The starting design was a 63-residue minibinder against dTDP-4-dehydrorhamnose 3,5-epimerase. All structures and binding effects described here were computed, not measured in a laboratory.

Target sequence: MSPGKEYMIKDVKVVPLAAHVDDRGYLIEILRRTDEHFTQFGQVYLVGDVTRGTIRAFHKHQELWDWFFISHGSAKFALRDDRPESPTYGEMQTIVTGQRNPALIVVPPGVYHGWMALEDDTQMISTASHVYNREKPDEVRVPPASFGYVWEVKGR

Starting binder: MDESDTEFFQRIFNEYFGNNPNLTFSAYKDSDGSTIYIVSAKDDDDEDAFDAILLFAFRRILR

The predicted pose of the binder on its target:
């Protein structure tokens, strides 16, 4: 289990979350406007109908902050610091999170990010600091195999 | 016949946020077969925005 372990990339945060369970289900507070890592709100989206092994990677933003939360199932995230002035420039970080170790992944601008679903019906909630502008998108995309990264599942 | 996830999220959005002109809901199928459900704010009013986050948590709490 690895939720809330060491931050390797500067400004990336993995925030452990607590589920509160009762006879109606469970509740998780995932993001509050008073959280220190919160900047501003533009939009929130949920990625659903995801099959095990689906990869969505790699994306980088110039201004946009991302808050990622796996609300169902589990996923492996991979991050790469692409900020030339960062003390962690070029570092890769991986995070496995899901229902059994819920966490909020905070990704600053300039850090490439992607994720792979580890279970069928994995759902990811992404909160973003800015609305996506389809005419002038704040997004740089590179292939999932970039940086020599190999998307693999160990022992599953 | 059961309610689809798109119909469920649209219904919950309309029930809780349908009178809020700052918020919009949309859904589309992405090229990898995933479905993307989006709530966007026209203005960056934090209170309305955080209500939208709760919408997406509802599926697992309420169903």
């Amino acid at each position: 289990m690895s939720p809330g372990k060491e931050y390797m990339i500067k400004d990336v945060k993995v925030v452990p979350l607590a589920a509160h369970v009762d006879d109606r289900g469970y509740l998780i507070e995932i993001l509050r406007r008073t959280d220190e890592h919160f900047t501003q709100f533009g939009q929130v989206y949920l990625v659903g109908d995801v099959t095990r092994g689906t990869i969505r990677a790699f994306h980088k933003h110039q201004e946009l902050w991302d808050w990622f939360f796996i609300s169902h199932g589990s996923a492996k995230f991979a991050l790469r610091d692409d900020r030339p002035e960062s003390p962690t420039y070029g570092e890769m970080q991986t995070i496995v999170t899901g229902q059994r170790n819920p966490a909020l992944i905070v990704v600053p601008p300039g850090v490439y990010h992607g994720w792979m679903a580890l279970e069928d019906d994995t759902q990811m909630i992404s909160t973003a600091s800015h609305v996506y502008n389809r005419e002038k998108p704040d997004e740089v995309r590179v292939p999932p195999a970039s940086f020599g990264y190999v998307w693999e599942v160990k022992g599953r | 016949m059961d309610e689809s996830d798109t119909e469920f999220f649209q219904r919950i959005f309309n029930e809780y946020f349908g009178n809020n002109p700052n918020l919009t809901f949309s859904a589309y199928k992405d090229s990898d077969g995933s479905t993307i459900y989006i709530v966007s704010a026209k203005d960056d009013d934090d209170e309305d925005a955080f209500d939208a986050i709760l919408l997406f948590a509802f599926r697992r709490i309420l169903r």

The binder's second strand paired with a target strand through backbone hydrogen bonds to Gly42, Val44, Leu46 and Gly48. Its second helix covered a hydrophobic surface that included the target's Ile30, Phe41, Val44 and Ile125, while binder Asp30 and Asp32 formed salt bridges with target Arg56. Each step swapped binder residues in the incumbent, the best design up to that point.

## Step 1: Positions 35, 38, 46 and 57

Glutamate in place of Thr35, valine in place of Ile38, isoleucine in place of Asp46 and threonine in place of Ala57 were together predicted to be unfavorable for binding. No reliable pose emerged. Thr35 had hydrogen-bonded to target Asp49, which glutamate might repel, but no single swap could be blamed.

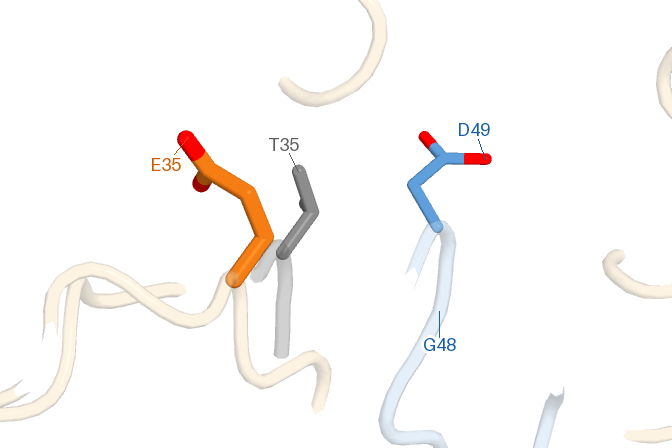
Glutamate in place of Thr35 near target Gly48 and Asp49, with the old side chain gray, the new orange and target residues blue. Each close-up shows one of several predicted models, with close polar atoms joined by dashes; only those that persist from model to model count as bonds in the text.

## Step 2: Position 45

With phenylalanine in place of Asp45, the binder was expected to bind more tightly. The loop aspartate had made no lasting contact, whereas the ring lay against target Arg33, Phe38 and Phe41, probably covering an unused aromatic patch. The pose shifted, costing binder Lys29 its salt bridge to target Asp49 but giving binder Ser34 a hydrogen bond to target Arg56. This variant became the incumbent.

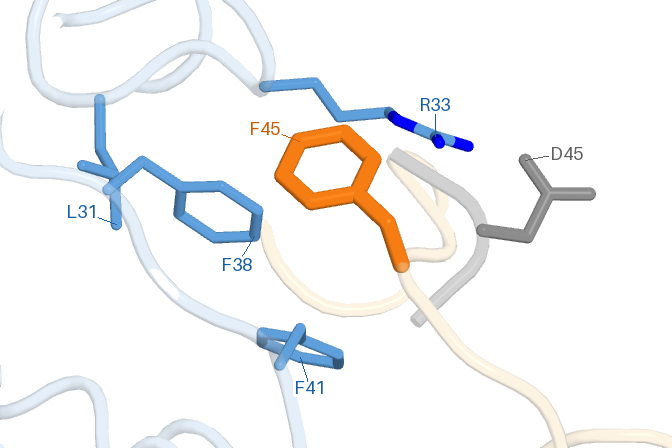
Phenylalanine in place of Asp45, with target Leu31, Arg33, Phe38 and Phe41.

## Step 3: Position 53

Introduced into the incumbent, leucine in place of Ile53 produced a predicted loss in binding. From the second helix, isoleucine had reached target Val44, Tyr45, Leu46 and Ile125; leucine kept only Val44 as the binder moved. The two are isomers, so branching apparently mattered as well as size.

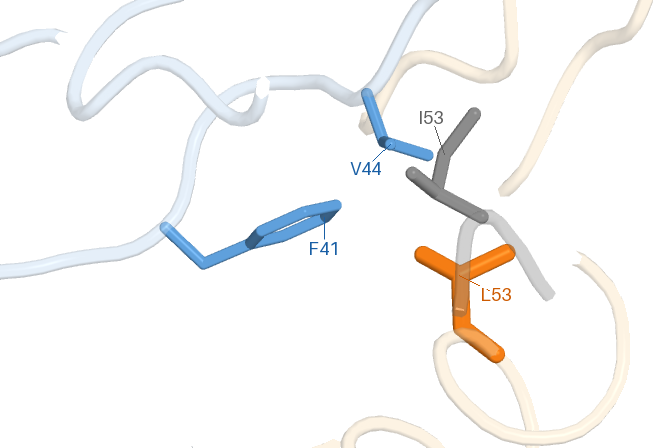
Leucine in place of Ile53, with target Phe41 and Val44.

## Step 4: Positions 30, 43, 45 and 56

Once threonine stood in place of Asp30, glutamate in place of Asp43, asparagine in place of Phe45 and alanine in place of Phe56, binding was expected to fall sharply. The complex could not be modelled with confidence. Removing both Asp30's charge opposite target Arg56 and Phe45's ring plausibly contributed, though neither was tested alone.

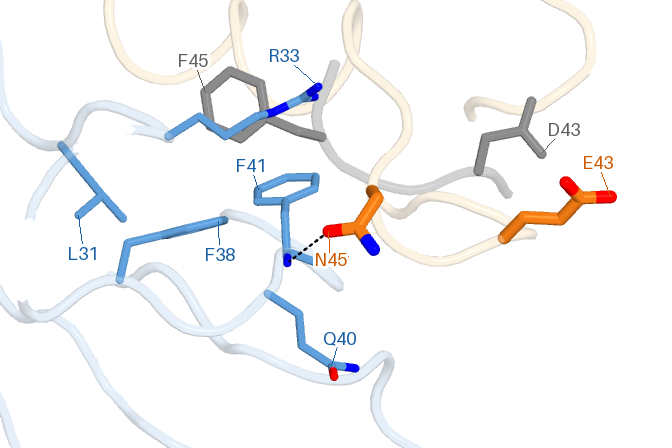
Asparagine in place of Phe45 and glutamate in place of Asp43, with target Arg33, Phe38 and Phe41.

## Step 5: Positions 38, 53, 54 and 57

The predicted effect of alanine in place of Ile38, methionine in place of Ile53, tryptophan in place of Leu54 and glycine in place of Ala57 was strongly unfavorable, with no dependable pose. All four original residues had rested on the target, Ile38 on its Tyr45 and Leu54 on its Tyr26 and Leu27. Glycine may also have loosened the helix.

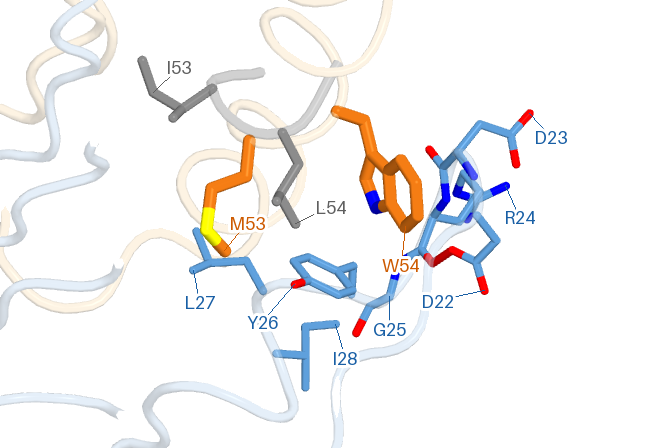
Methionine in place of Ile53 and tryptophan in place of Leu54, overlaid on the earlier pose beside target residues Asp22 to Ile28.

## Step 6: Position 54

With methionine in place of Leu54, the binder was expected to bind less tightly. The side chain traded target Tyr26 and Leu27 for Ile30. In the altered pose, binder Ile53 lost target Tyr45 and Leu46, so the cost may have come from reseating the helix.

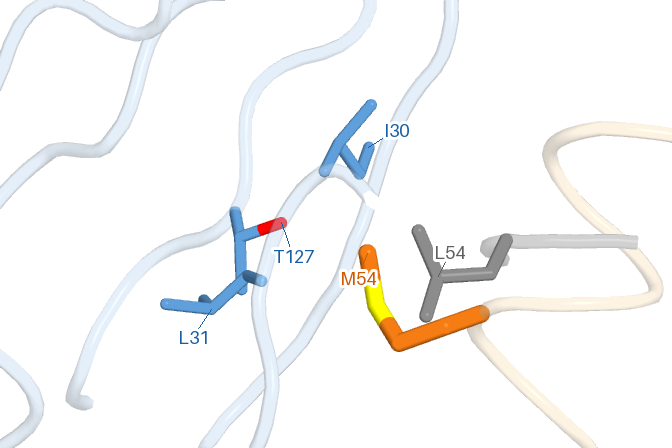
Methionine in place of Leu54, with target Ile30, Leu31 and Thr127.

## Step 7: Position 32

Glycine in place of Asp32 produced a large loss in predicted binding and left the pose uncertain. This loop aspartate had leaned on target Thr54 and paired with Arg56. Glycine could do neither, suggesting that Asp32 anchored this end of the interface.

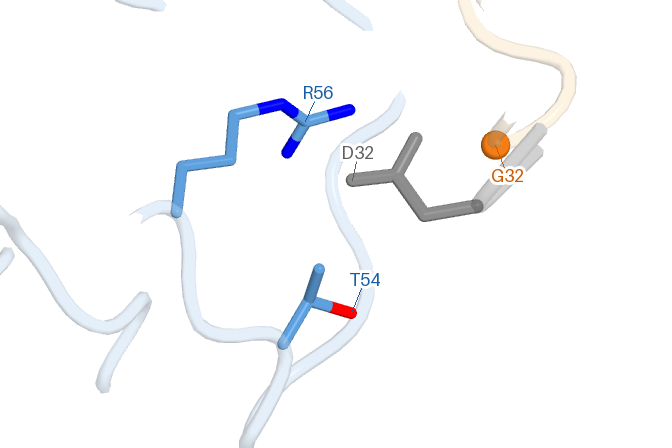
Glycine in place of Asp32, with target Thr54 and Arg56.

## Step 8: Position 60

Once histidine was in place of Arg60, binding was expected to decrease. Near the helix's end, arginine had lain against target Gly48 and formed a salt bridge with Asp49. Histidine, shorter and mostly uncharged, held no stable contact, and giving up both interactions without replacement probably explained the decline.

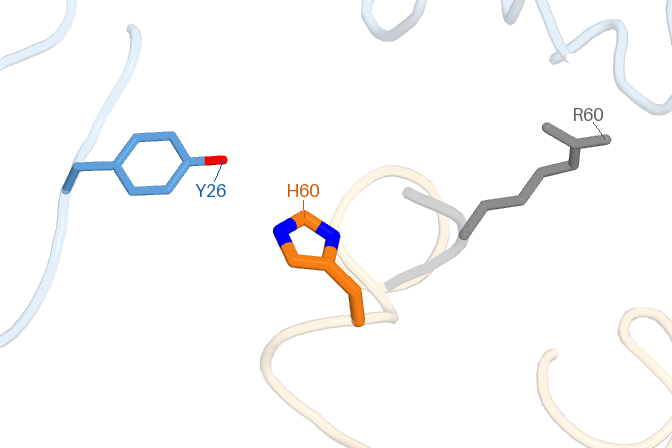
Histidine in place of Arg60, with target Tyr26.

## Step 9: Position 49

Arginine in place of Ala49 had a strongly unfavorable predicted effect, and the binder found no convincing placement. Alanine had sat against target Phe41, where there was probably little room for a long, charged side chain.

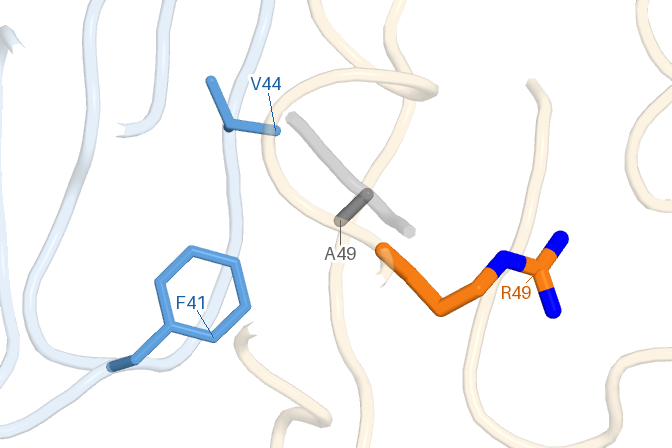
Arginine in place of Ala49, overlaid on the earlier pose with target Phe41 and Val44.

## Step 10: Position 38

With valine in place of Ile38, the binder was expected to bind much less tightly. Isoleucine had extended from the pairing strand onto target Tyr45; with one carbon fewer, no trustworthy pose remained. That contact hardly explained so large an effect, but this swap may also have contributed in step 1.

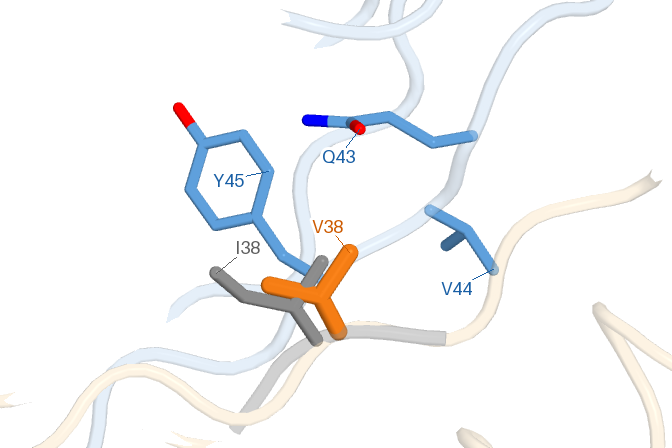
Valine in place of Ile38, with target Gln43, Val44 and Tyr45.

## Step 11: Position 38 again

Threonine in place of Ile38 brought a large predicted loss in binding. It still touched target Tyr45 and added Gln43, but farther along the strand, binder Thr35 lost its hydrogen bonds to target Gly48 and Asp49. Together with valine, this suggested that isoleucine's extra hydrophobic bulk helped seat the strand.

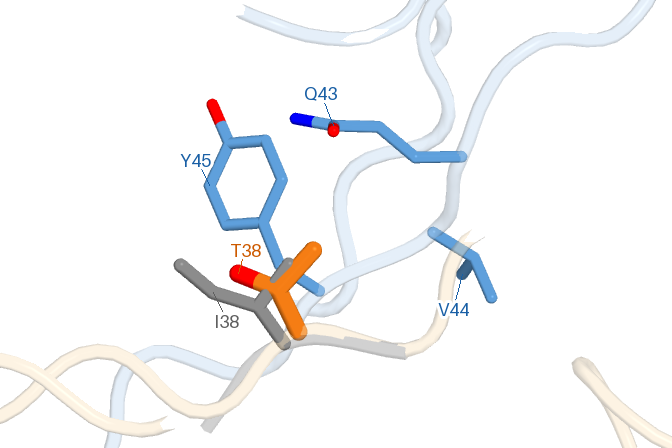
Threonine in place of Ile38, with target Gln43, Val44 and Tyr45.

## Step 12: Positions 40, 56, 58 and 60

Once alanine was in place of Ser40 and leucine in place of each of Phe56, Phe58 and Arg60, binding was expected to increase greatly. Position 40 lost its hydrogen bond to target Gln43, position 58 left target Val21, and position 56 still only grazed target Leu46. Unlike histidine, Leu60 stayed against target Gly48, while binder Arg63 took over the salt bridge to target Asp49.

These contacts did not explain the size of the gain, although alanine and leucine might have improved the binder's own packing. All four swaps were carried forward in the new incumbent, with none individually credited.

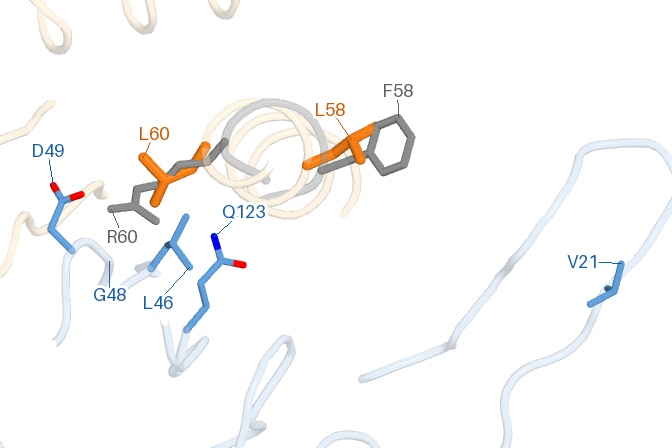
Leucine in place of Arg60 and of Phe58, with target Val21, Leu46, Gly48, Asp49 and Gln123.

## Step 13: Position 37

Histidine in place of Tyr37 was predicted to be highly unfavorable for binding. Backbone pairing with target Leu46 survived, but side-chain packing against it did not, and the binder shifted, pulling its Phe45 off target Arg32. The smaller, more polar ring seemed a poor cover for leucine.

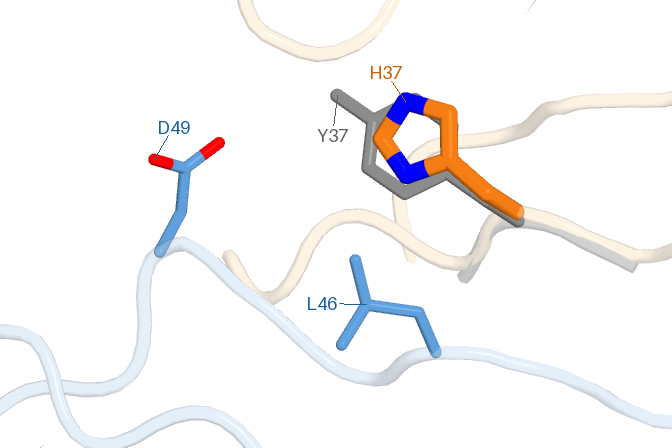
Histidine in place of Tyr37, with target Leu46 and Asp49.

## Step 14: Positions 37, 41, 46 and 54

With valine in place of Tyr37, arginine in place of Ala41, glutamine in place of Asp46 and alanine in place of Leu54, the binder was expected to bind far less tightly. No credible pose resulted. The side chains covering target Leu46 and Ile30 both shrank, and arginine may have crowded target Phe41, but their shares could not be separated.

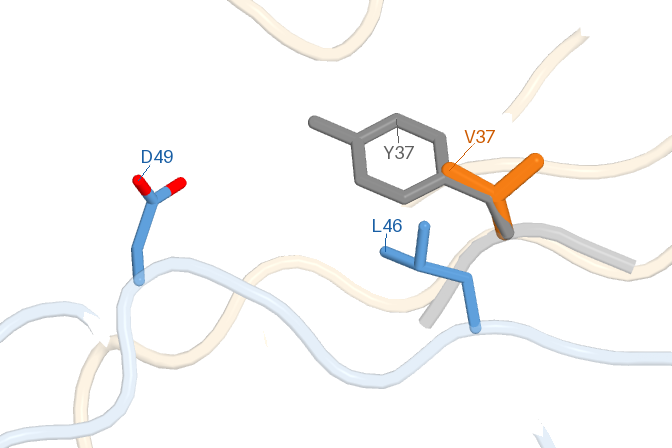
Valine in place of Tyr37, with target Leu46 and Asp49.

## Step 15: Position 44

Introduced into the incumbent, proline in place of Asp44 caused a steep loss in modelled binding. A salt bridge to target Arg33 gave way to a glancing contact with target Phe41. Neighboring binder Phe45 lost its packing on target Arg32 and Phe38 and its backbone hydrogen bond to Arg33, suggesting that proline also reshaped the loop.

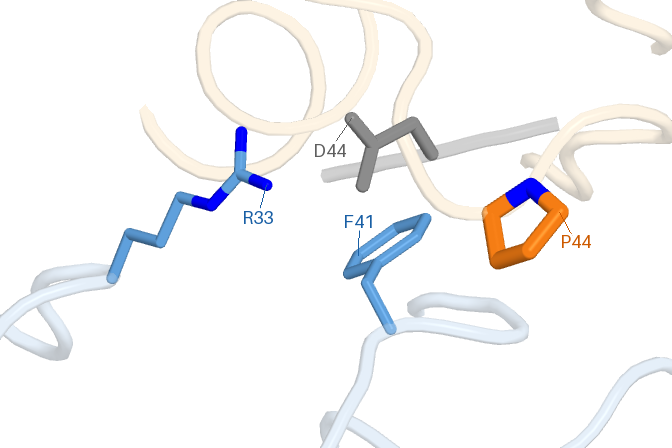
Proline in place of Asp44, with target Arg33 and Phe41.

## Step 16: Positions 33, 34, 49 and 57

Once valine was in place of Gly33, alanine in place of Ser34, proline in place of Ala49 and valine in place of Ala57, binding was expected to drop substantially, and the pose was unresolved. Ala49 had fitted against target Phe41, and Ala57 against target Leu46 with a backbone hydrogen bond to Gln123. Crowding or helix distortion was plausible, but neither was isolated.

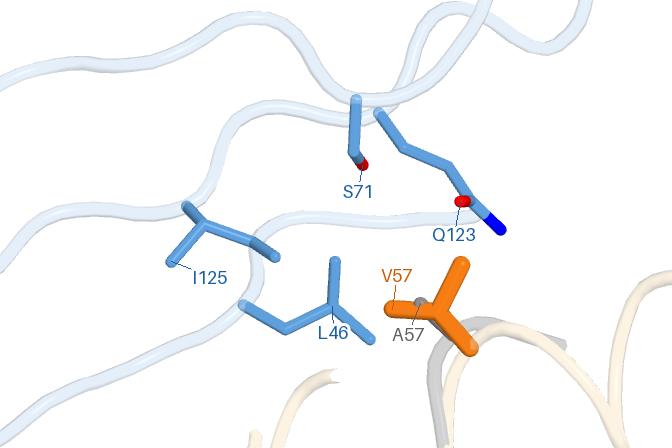
Valine in place of Ala57, overlaid on the earlier pose with target Leu46, Ser71, Gln123 and Ile125.

## The resulting design

The best design came from step 12, carrying Ala40, Phe45, Leu56, Leu58 and Leu60. It had a confidently modelled interface and was predicted to bind far better than the start.

Final binder: MDESDTEFFQRIFNEYFGNNPNLTFSAYKDSDGSTIYIVAAKDDFDEDAFDAILLLALRLILR

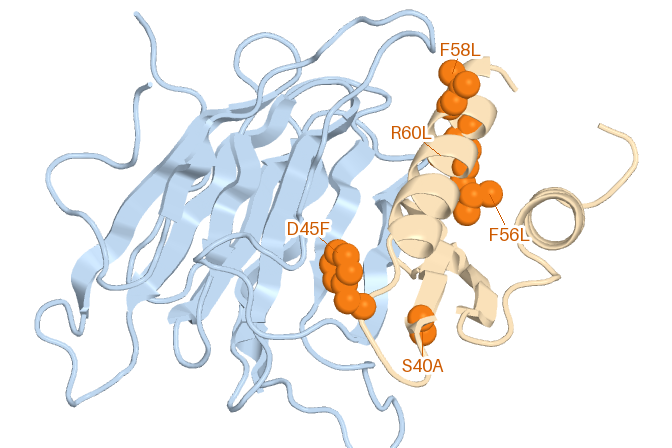
The final complex, with the target pale blue, the binder pale orange and side chains that differ from the start as orange spheres.

The predictions favored a binder strand paired along target Gly42 to Gly48, with Tyr37 covering the target's Leu46 and Ile38 its Tyr45. On the binder's helix, they favored isoleucine at 53, leucine at 54 and a small residue at 49, while Phe50 stayed on the hydrophobic surface throughout the retained designs. In its loops, they favored an aromatic ring at 45 against target Phe38 and Phe41, and aspartates at 32 and 44 facing target Arg56 and Arg33.

They argued against shrinking binder positions 37 or 38, putting a bulky charge at 49, or replacing those loop aspartates with glycine or proline. Even conservative swaps in the hydrophobic center were predicted to weaken binding.